The target is a nuclear transport factor 2 family protein from Nocardia.

Target sequence: MRNESDLHEYLTVYPHQMAFGDDEPGVLVDRWFTPDIDFRNDGYRFDRRALVAHARPARKNAESVRVEVHRALLSNDTFAAHYTLYATLRTTGPTATEICMIGRLAADGRIAEVDQLTRSVPVEGE

Starting antibody Fv, with heavy chain (HC) and light chain (LC) each numbered sequentially: VH: QVQLVQSGAEVKKPGASVKVSCKAFGYTFPGFLIHWVRQAPGQGLEWVGWIQANTGKPNYAQKFQGRVTMTRDTSISTAYMELSRLRSDDTAVYYCARSRLFLLALDIWGQGTMVTVSS VL: DIQMTQSPSSVSASVGDRVTIACRASESIESLLNWYQQRPGKAPQLLIYATSQLQSGVPSRFSGSGSGTDFTLTINSLQPEDFATYYCQQGDDVPLTFGGGTKLEIK

Predicted structure:
């Protein structure tokens, strides 16, 4: 990951690959994240193993996944994004989650740290 | 402070229904699943189901299908569980608890509501 | 449904002891395993999520490990407030299922 365009690609491609891609979840996590990834979401911490494991619910239940990027910024090794994840799950139905994140890249361009806050937003028409 | 506050204890006769409420404080209610978990006296924990607070879509354990109805009112940040055709083995403490949509860990629990079913 | 088997059903230990509680799933749940502490007369509280991640405010003497089907909760240097019942729970699939509980008694 080298620029804002690459960040935009991560935001839109990674969620879809985790839900619908042919690659093993571990391969996808290793492509985008360092082995010592510190991923924080609303105070919950996920290491590499936890990120890989959390692909299972998506693979089992996701019917659709789409990301709308509102803002993406990258400066040196620090990045930030504001985006909305739209997902329809067999178990919960349609969802929309607004996400604000800040992160850091390792020297090889993979993500080493993420700290994100989320909120649920209305899903129009249902 | 994030918390879930449940309605008070209920005593019911067999064949009746009970409706327990669970009011959320200190967080954005529609963003979570509200689970219901029960515990019979001296027994372990049993998952009853959840409701997705945003859409109102429930998911029930098969054991309770046809007898349980879960609803919510987002305007007052409150979830409800109604259990019908009560039997003596429905006597339990009923907890509400929340999780995120993508992490099924029950991070906040209500204080519990004792439901006693006796003749 | 995923069956969760927990052992032992009870254990007696002294303050300062190390206690280990086992939990086994009937099929692989990867690392989607949570632990709860329930003190007498209280609601359960989340202790550990995703096998090994401590919930905010949980003392570092608690740790979790395992993957696939076999998991453990370890309490190092047992304290008087750790007298409680402990439950594991799989977060992989519905219905959510719990282990039968382990009652920890402090002598």
């Amino acid at each position: 990951m080298r620029n804002e365009s690459d960040l935009h690609e991560y935001l839109t491609v990674y969620p879809h690959q985790m839900a619908f891609g042919d690659d093993e979840p571990g391969v996808l996590v290793d492509r985008w994240f360092t082995p010592d990834i510190d991923f924080r979401n609303d105070g919950y911490r996920f290491d590499r193993r936890a990120l890989v494991a959390h692909a299972r619910p998506a693979r089992k239940n996701a019917e659709s996944v789409r990301v709308e990027v509102h803002r993406a910024l990258l400066s040196n090794d620090t990045f930030a994004a504001h985006y909305t994840l739209y997902a329809t799950l067999r178990t919960t139905g349609p969802t929309a989650t607004e996400i604000c994140m800040i992160g850091r890249l390792a020297a090889d361009g993979r993500i080493a740290e993420v700290d994100q806050l989320t909120r649920s937003v209305p899903v129009e028409g249902e | 402070q994030v918390q879930l506050v449940q309605s008070g204890a209920e005593v019911k006769k067999p064949g009746a229904s009970v409706k327990v409420s669970c009011k959320a404080f200190g967080y954005t209610f529609p963003g979570f699943l509200i689970h219901w978990v029960r515990q019979a006296p001296g027994q372990g924990l049993e998952w009853v189901g959840w409701i997705q607070a945003n859409t109102g879509k429930p998911n029930y354990a098969q054991k309770f299908q046809g007898r349980v109805t879960m609803t919510r009112d987002t305007s007052i940040s409150t979830a409800y569980m109604e259990l019908s055709r009560l039997r003596s083995d429905d006597t339990a403490v009923y907890y509400c608890a929340r999780s995120r949509l993508f992490l099924l860990a029950l991070d906040i629990w209500g204080q519990g509501t004792m439901v006693t079913v006796s003749s | 449904d995923i069956q969760m088997t927990q052992s032992p059903s009870s254990v007696s230990a002294s303050v300062g002891d190390r206690v280990t509680i086992a939990c086994r799933a009937s099929e692989s749940i990867e690392s989607l395993l949570n632990w709860y502490q329930q003190r007498p007369g209280k609601a359960p509280q989340l202790l550990i999520y995703a096998t090994s991640q401590l919930q905010s405010g949980v003392p570092s003497r608690f740790s979790g490990s395992g993957s696939g089907t076999d998991f453990t909760l370890t309490i190092n240097s047992l304290q008087p407030e750790d007298f409680a019942t402990y439950y594991c729970q799989q977060g992989d699939d519905v219905p959510l299922t719990f282990g039968g509980g382990t009652k920890l008694e402090i002598k």

All structures and effects described here come from computational prediction, and none has been confirmed by experiment.

The first step puts glutamine in place of HC Leu33, in CDR-H1. The modelled interaction is essentially unchanged, and the starting design remains the baseline. Both side chains only graze target Thr92, which may be why a polar group does about as well here as a hydrophobic one.

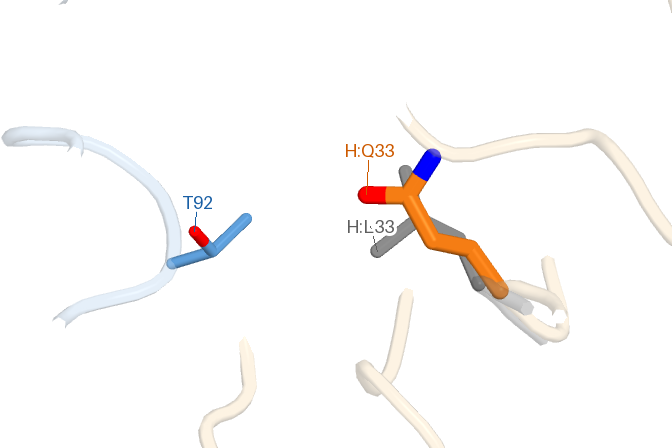
Glutamine in place of HC Leu33 near target Thr92, with the old side chain in gray, the new one in orange and the target in blue. Throughout, dashed lines are the polar contacts of just the one model drawn; the text counts only contacts that most of the models share.

Valine in place of LC Ser31, in CDR-L1, is expected to enhance affinity greatly, and it enters the baseline. Serine hydrogen-bonds to target Arg49 and lies against it; valine gives up that bond but contacts both Arg49 and Ala50. A compact nonpolar group probably suits this helical surface better than a hydroxyl. More distant shifts may also contribute, including a new hydrogen bond from HC Trp50 to the backbone of target Thr91.

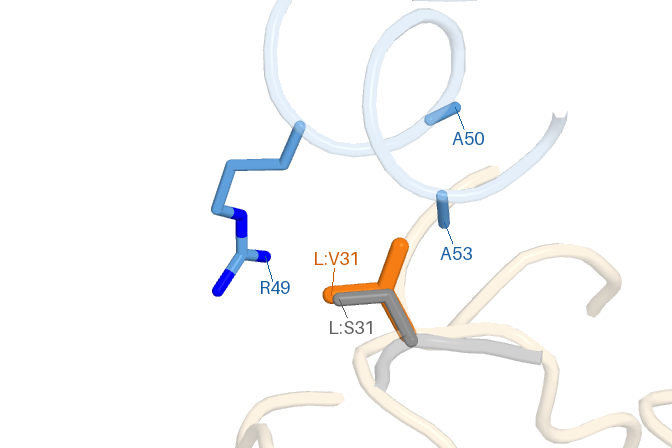
Valine in place of LC Ser31, with target Arg49, Ala50 and Ala53.

With glycine in place of LC Tyr49, a framework residue, the modelled interaction gets much weaker, so tyrosine stays. It rests against target Tyr44 and hydrogen-bonds to the backbone of target Arg45, whereas glycine makes no lasting contact. The likely cost is the loss of both kinds of hold on this strand, for which a new hydrogen bond from HC Arg98 to target Tyr44 does not compensate.

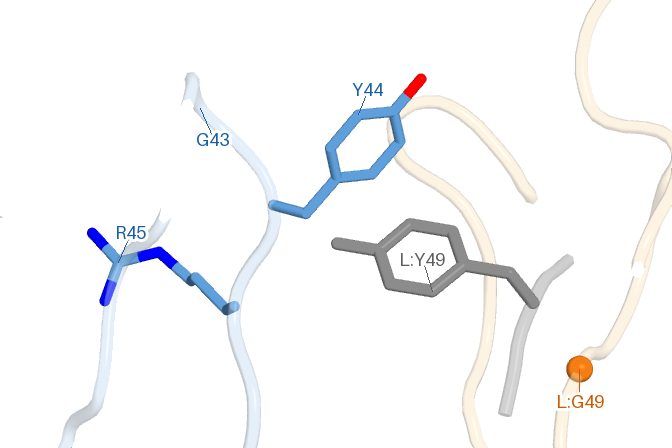
Glycine in place of LC Tyr49, with target Gly43, Tyr44 and Arg45.

The next step tries histidine in place of HC Arg100, in CDR-H3. Predicted affinity holds level, and the baseline keeps arginine. The salt bridge to target Asp42 gives way to a hydrogen bond with the same residue, and histidine also meets target Tyr44. These contacts appear to be a fair exchange for the charge pair.

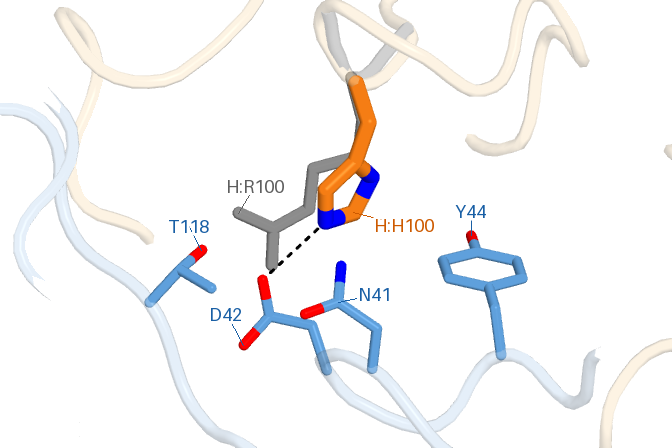
Histidine in place of HC Arg100, with target Asn41, Asp42, Tyr44 and Thr118.

Histidine in place of HC Asn54, in CDR-H2, is expected to reduce affinity sharply and is dropped. Asparagine only brushes target Ser120 and Val121, and histidine sits just as lightly by target Val121, Pro122 and Val123. These local contacts do not explain so large an effect. The bulkier ring may shift the heavy chain, since HC Lys57, Leu101 and Phe102 lose contact with target Gly93, Thr92 and Asn41, respectively, although other contacts form.

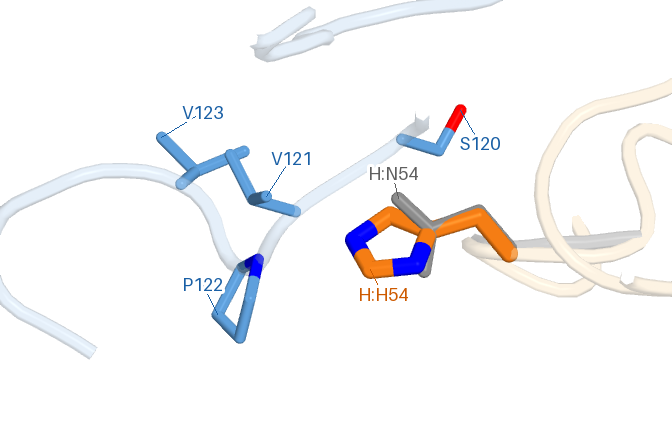
Histidine in place of HC Asn54, with target Ser120 through Val123.

Putting tryptophan in place of LC Val31 makes the modelled interaction far weaker, and the baseline retains valine. Tryptophan still contacts target Arg49 but meets Ala53 instead of Ala50, and the hydrogen bond from HC Trp50 to target Thr91 disappears. Taken with the serine result, this suggests that hydrophobicity alone is not enough: the side chain must also be small enough to sit against the helix without disturbing the rest of the interface.

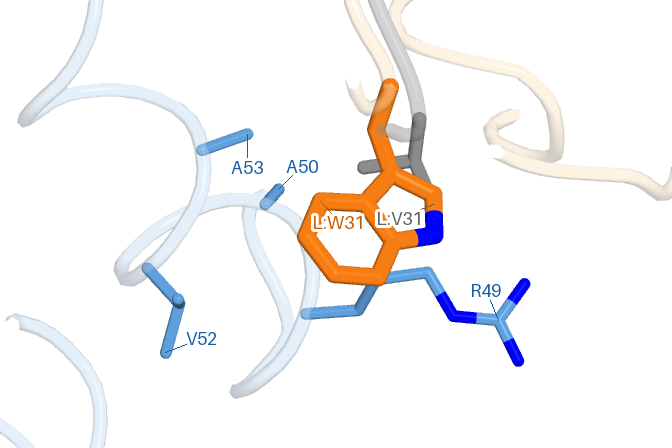
Tryptophan in place of LC Val31, with target Arg49, Ala50, Val52 and Ala53.

With aspartate in place of HC Gly31, in CDR-H1, the modelled interaction gets stronger, and the edit is carried forward. Glycine scarcely reaches target Ser120. Aspartate hydrogen-bonds to that residue's backbone and lies against target Arg119, while HC Asn54 also settles against Ser120. The gain plausibly comes from engaging a strand that was loosely held. The arginine's positive charge may favor an acid here, though no salt bridge is modelled.

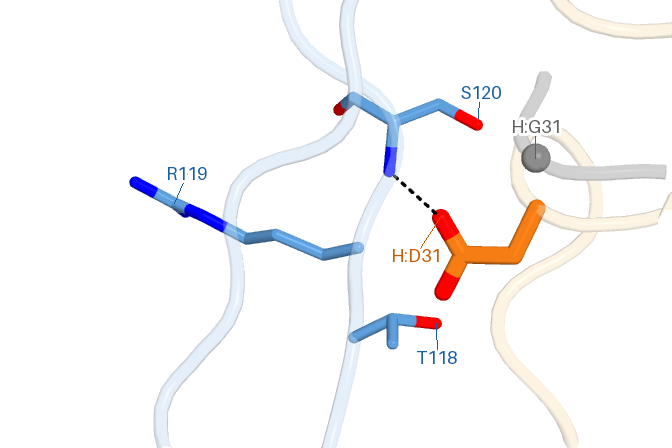
Aspartate in place of HC Gly31, with target Thr118, Arg119 and Ser120.

Serine in place of HC Leu101, in CDR-H3, leaves expected affinity about where it is and is not adopted. Leucine contacts target Leu89 and Thr92, while serine has no consistent partner. New hydrogen bonds elsewhere may offset the loss, among them those from HC Trp50 and Thr55 to the target backbone at Thr91 and Thr92.

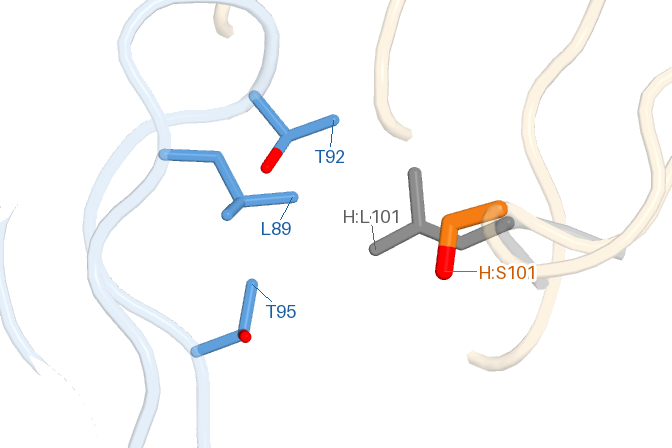
Serine in place of HC Leu101, with target Leu89, Thr92 and Thr95.

The following step puts glutamate in place of LC Gln53, in CDR-L2. There is no appreciable change in the modelled interaction, so glutamine stays. It makes only glancing contact with target Arg45 and Asp47, whereas glutamate forms a salt bridge with Arg45 but also brings its negative charge close to Asp47. Attraction and repulsion probably cancel on this mixed patch.

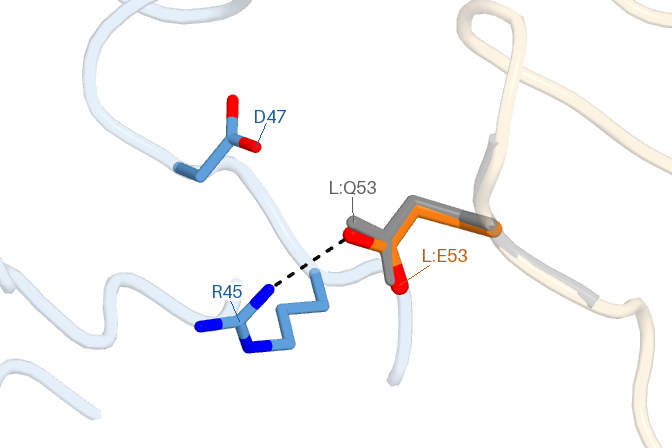
Glutamate in place of LC Gln53, with target Arg45 and Asp47.

Tryptophan in place of LC Glu30, in CDR-L1, is expected to reduce affinity, and the baseline stands. Glutamate lies against target Ala53 and Arg56; tryptophan keeps both and adds Val52. The edit, however, removes a negative charge beside Arg56, and LC Leu32 loses contact with target Ala53, as does HC Leu103 with target Phe46. Charge matching and the fit of other residues seem to matter more here than wider coverage.

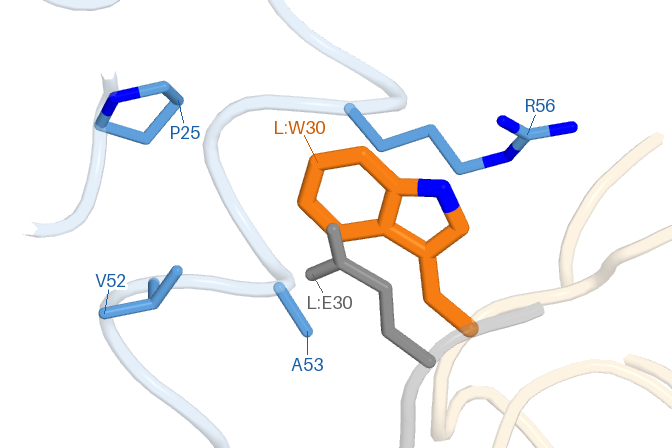
Tryptophan in place of LC Glu30, with target Pro25, Val52, Ala53 and Arg56.

Next comes phenylalanine in place of HC Lys57, in CDR-H2. The modelled interaction gets stronger, and the edit joins the baseline. Lysine contacts only target Thr92, whereas phenylalanine spreads across Thr91, Thr92 and Gly93. HC Trp50 and Gln52 also gain hydrogen bonds to the target backbone, at Thr91 and Pro94. A flat ring likely fits the threonines and the exposed glycine backbone better than a flexible, charged chain.

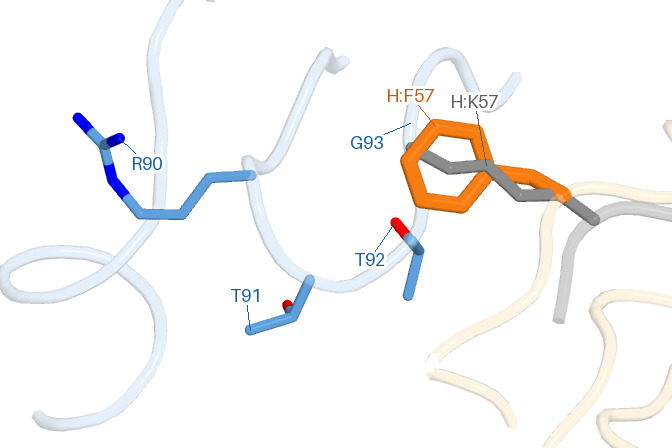
Phenylalanine in place of HC Lys57, with target Arg90 through Gly93.

With glutamate in place of LC Asp92, in CDR-L3, predicted affinity is much the same, and aspartate is retained. Either acid forms salt bridges with target Arg56 and Lys60. The longer one also reaches target Pro57, while LC Leu32 loses its contact with Arg56. The shared charge seems to count for more than side-chain length.

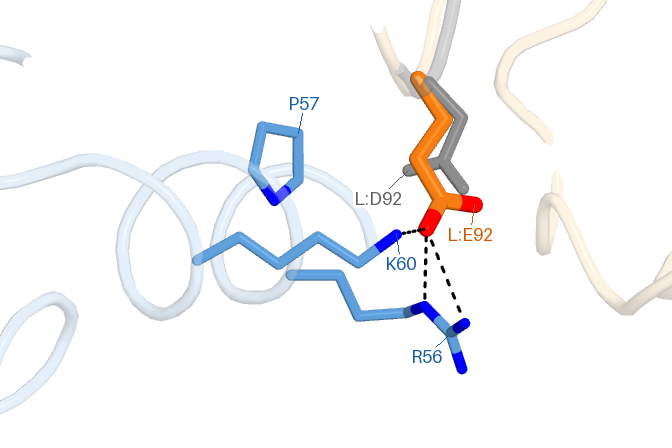
Glutamate in place of LC Asp92, with target Arg56, Pro57 and Lys60.

Leucine in place of HC Trp50, in CDR-H2, has little effect on the modelled interaction, and the baseline keeps tryptophan. Its ring covers target Thr91 and Thr92 and hydrogen-bonds to the Thr91 backbone, whereas leucine hardly reaches either residue. Neighbors may make up the difference: HC Leu33 and LC Val94 close in on the two threonines, and HC Gln52 gains a hydrogen bond to the backbone of target Thr92.

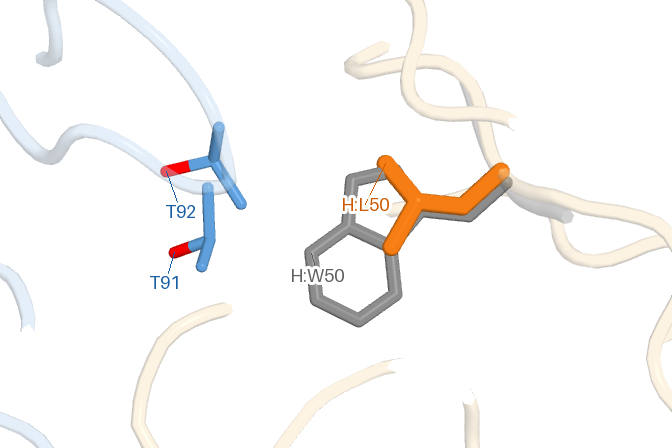
Leucine in place of HC Trp50, with target Thr91 and Thr92.

Another step puts threonine in place of HC Arg100. Expected affinity is about level, so arginine remains. Threonine loses the salt bridge to target Asp42 and contacts target Tyr44, while HC Phe102 trades target Asn41, Asp42 and Tyr44 for Leu85 and Thr97. As with histidine, the salt bridge looks replaceable, perhaps because the loop can find other contacts.

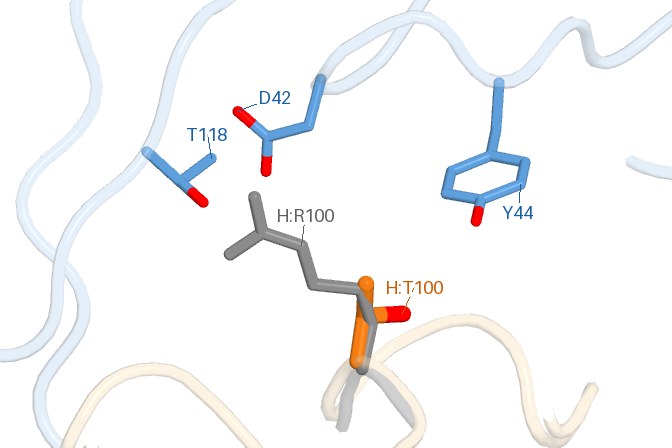
Threonine in place of HC Arg100, with target Asp42, Tyr44 and Thr118.

Glutamine in place of LC Val94, in CDR-L3, makes the modelled interaction neither clearly stronger nor weaker, and valine stays. Glutamine turns a marginal contact with target Thr91 into a close one, but HC Asn59 loses its hydrogen bond to that residue's backbone. The gain and loss may balance.

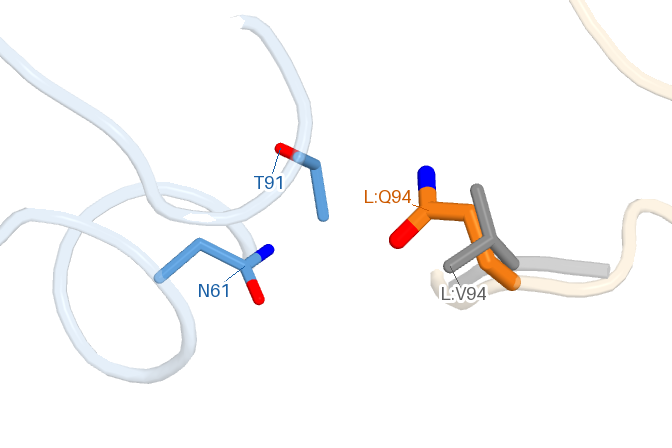
Glutamine in place of LC Val94, with target Asn61 and Thr91.

The best design overall carries valine in place of LC Ser31, aspartate in place of HC Gly31 and phenylalanine in place of HC Lys57. Its modelled interaction is far stronger than that of the starting design, and its interface is predicted with confidence.

Final sequence: VH: QVQLVQSGAEVKKPGASVKVSCKAFGYTFPDFLIHWVRQAPGQGLEWVGWIQANTGFPNYAQKFQGRVTMTRDTSISTAYMELSRLRSDDTAVYYCARSRLFLLALDIWGQGTMVTVSS VL: DIQMTQSPSSVSASVGDRVTIACRASESIEVLLNWYQQRPGKAPQLLIYATSQLQSGVPSRFSGSGSGTDFTLTINSLQPEDFATYYCQQGDDVPLTFGGGTKLEIK

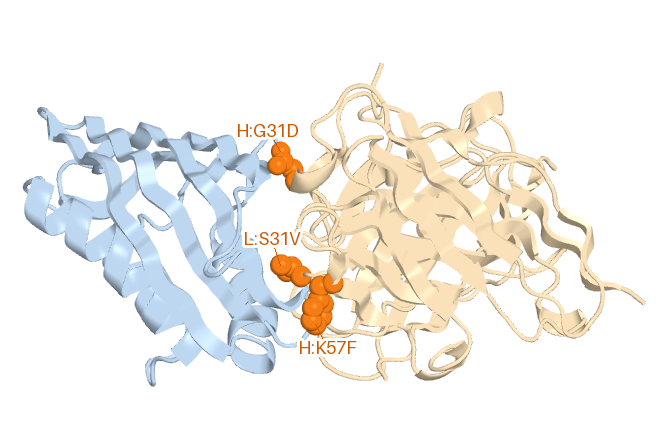
The whole final complex, with the target in pale blue, the binder in pale orange and side chains that differ from the start as orange spheres.

Along the target helix from Arg49 to Lys60, the predictions favor a compact hydrophobic residue at LC 31 and acids at LC 30 and LC 92 facing target Arg56, with either acid serving at LC 92. On the target strand around Tyr44, they favor keeping LC Tyr49, which shares that surface with the hydrophobic HC Phe102 and Leu103. They also favor an aromatic ring at HC 57 over target Thr91 to Gly93, and aspartate at HC 31 beside target Arg119 and Ser120.

HC 33, 50, 100 and 101 and LC 53 and 94 tolerate the single edits tried, without predicted gain. The predictions argue against tryptophan at LC 30 or LC 31, removing the side chain at LC 49, and histidine at HC 54, where the retained asparagine contacts target Ser120 and hydrogen-bonds to the Val121 backbone in the final model.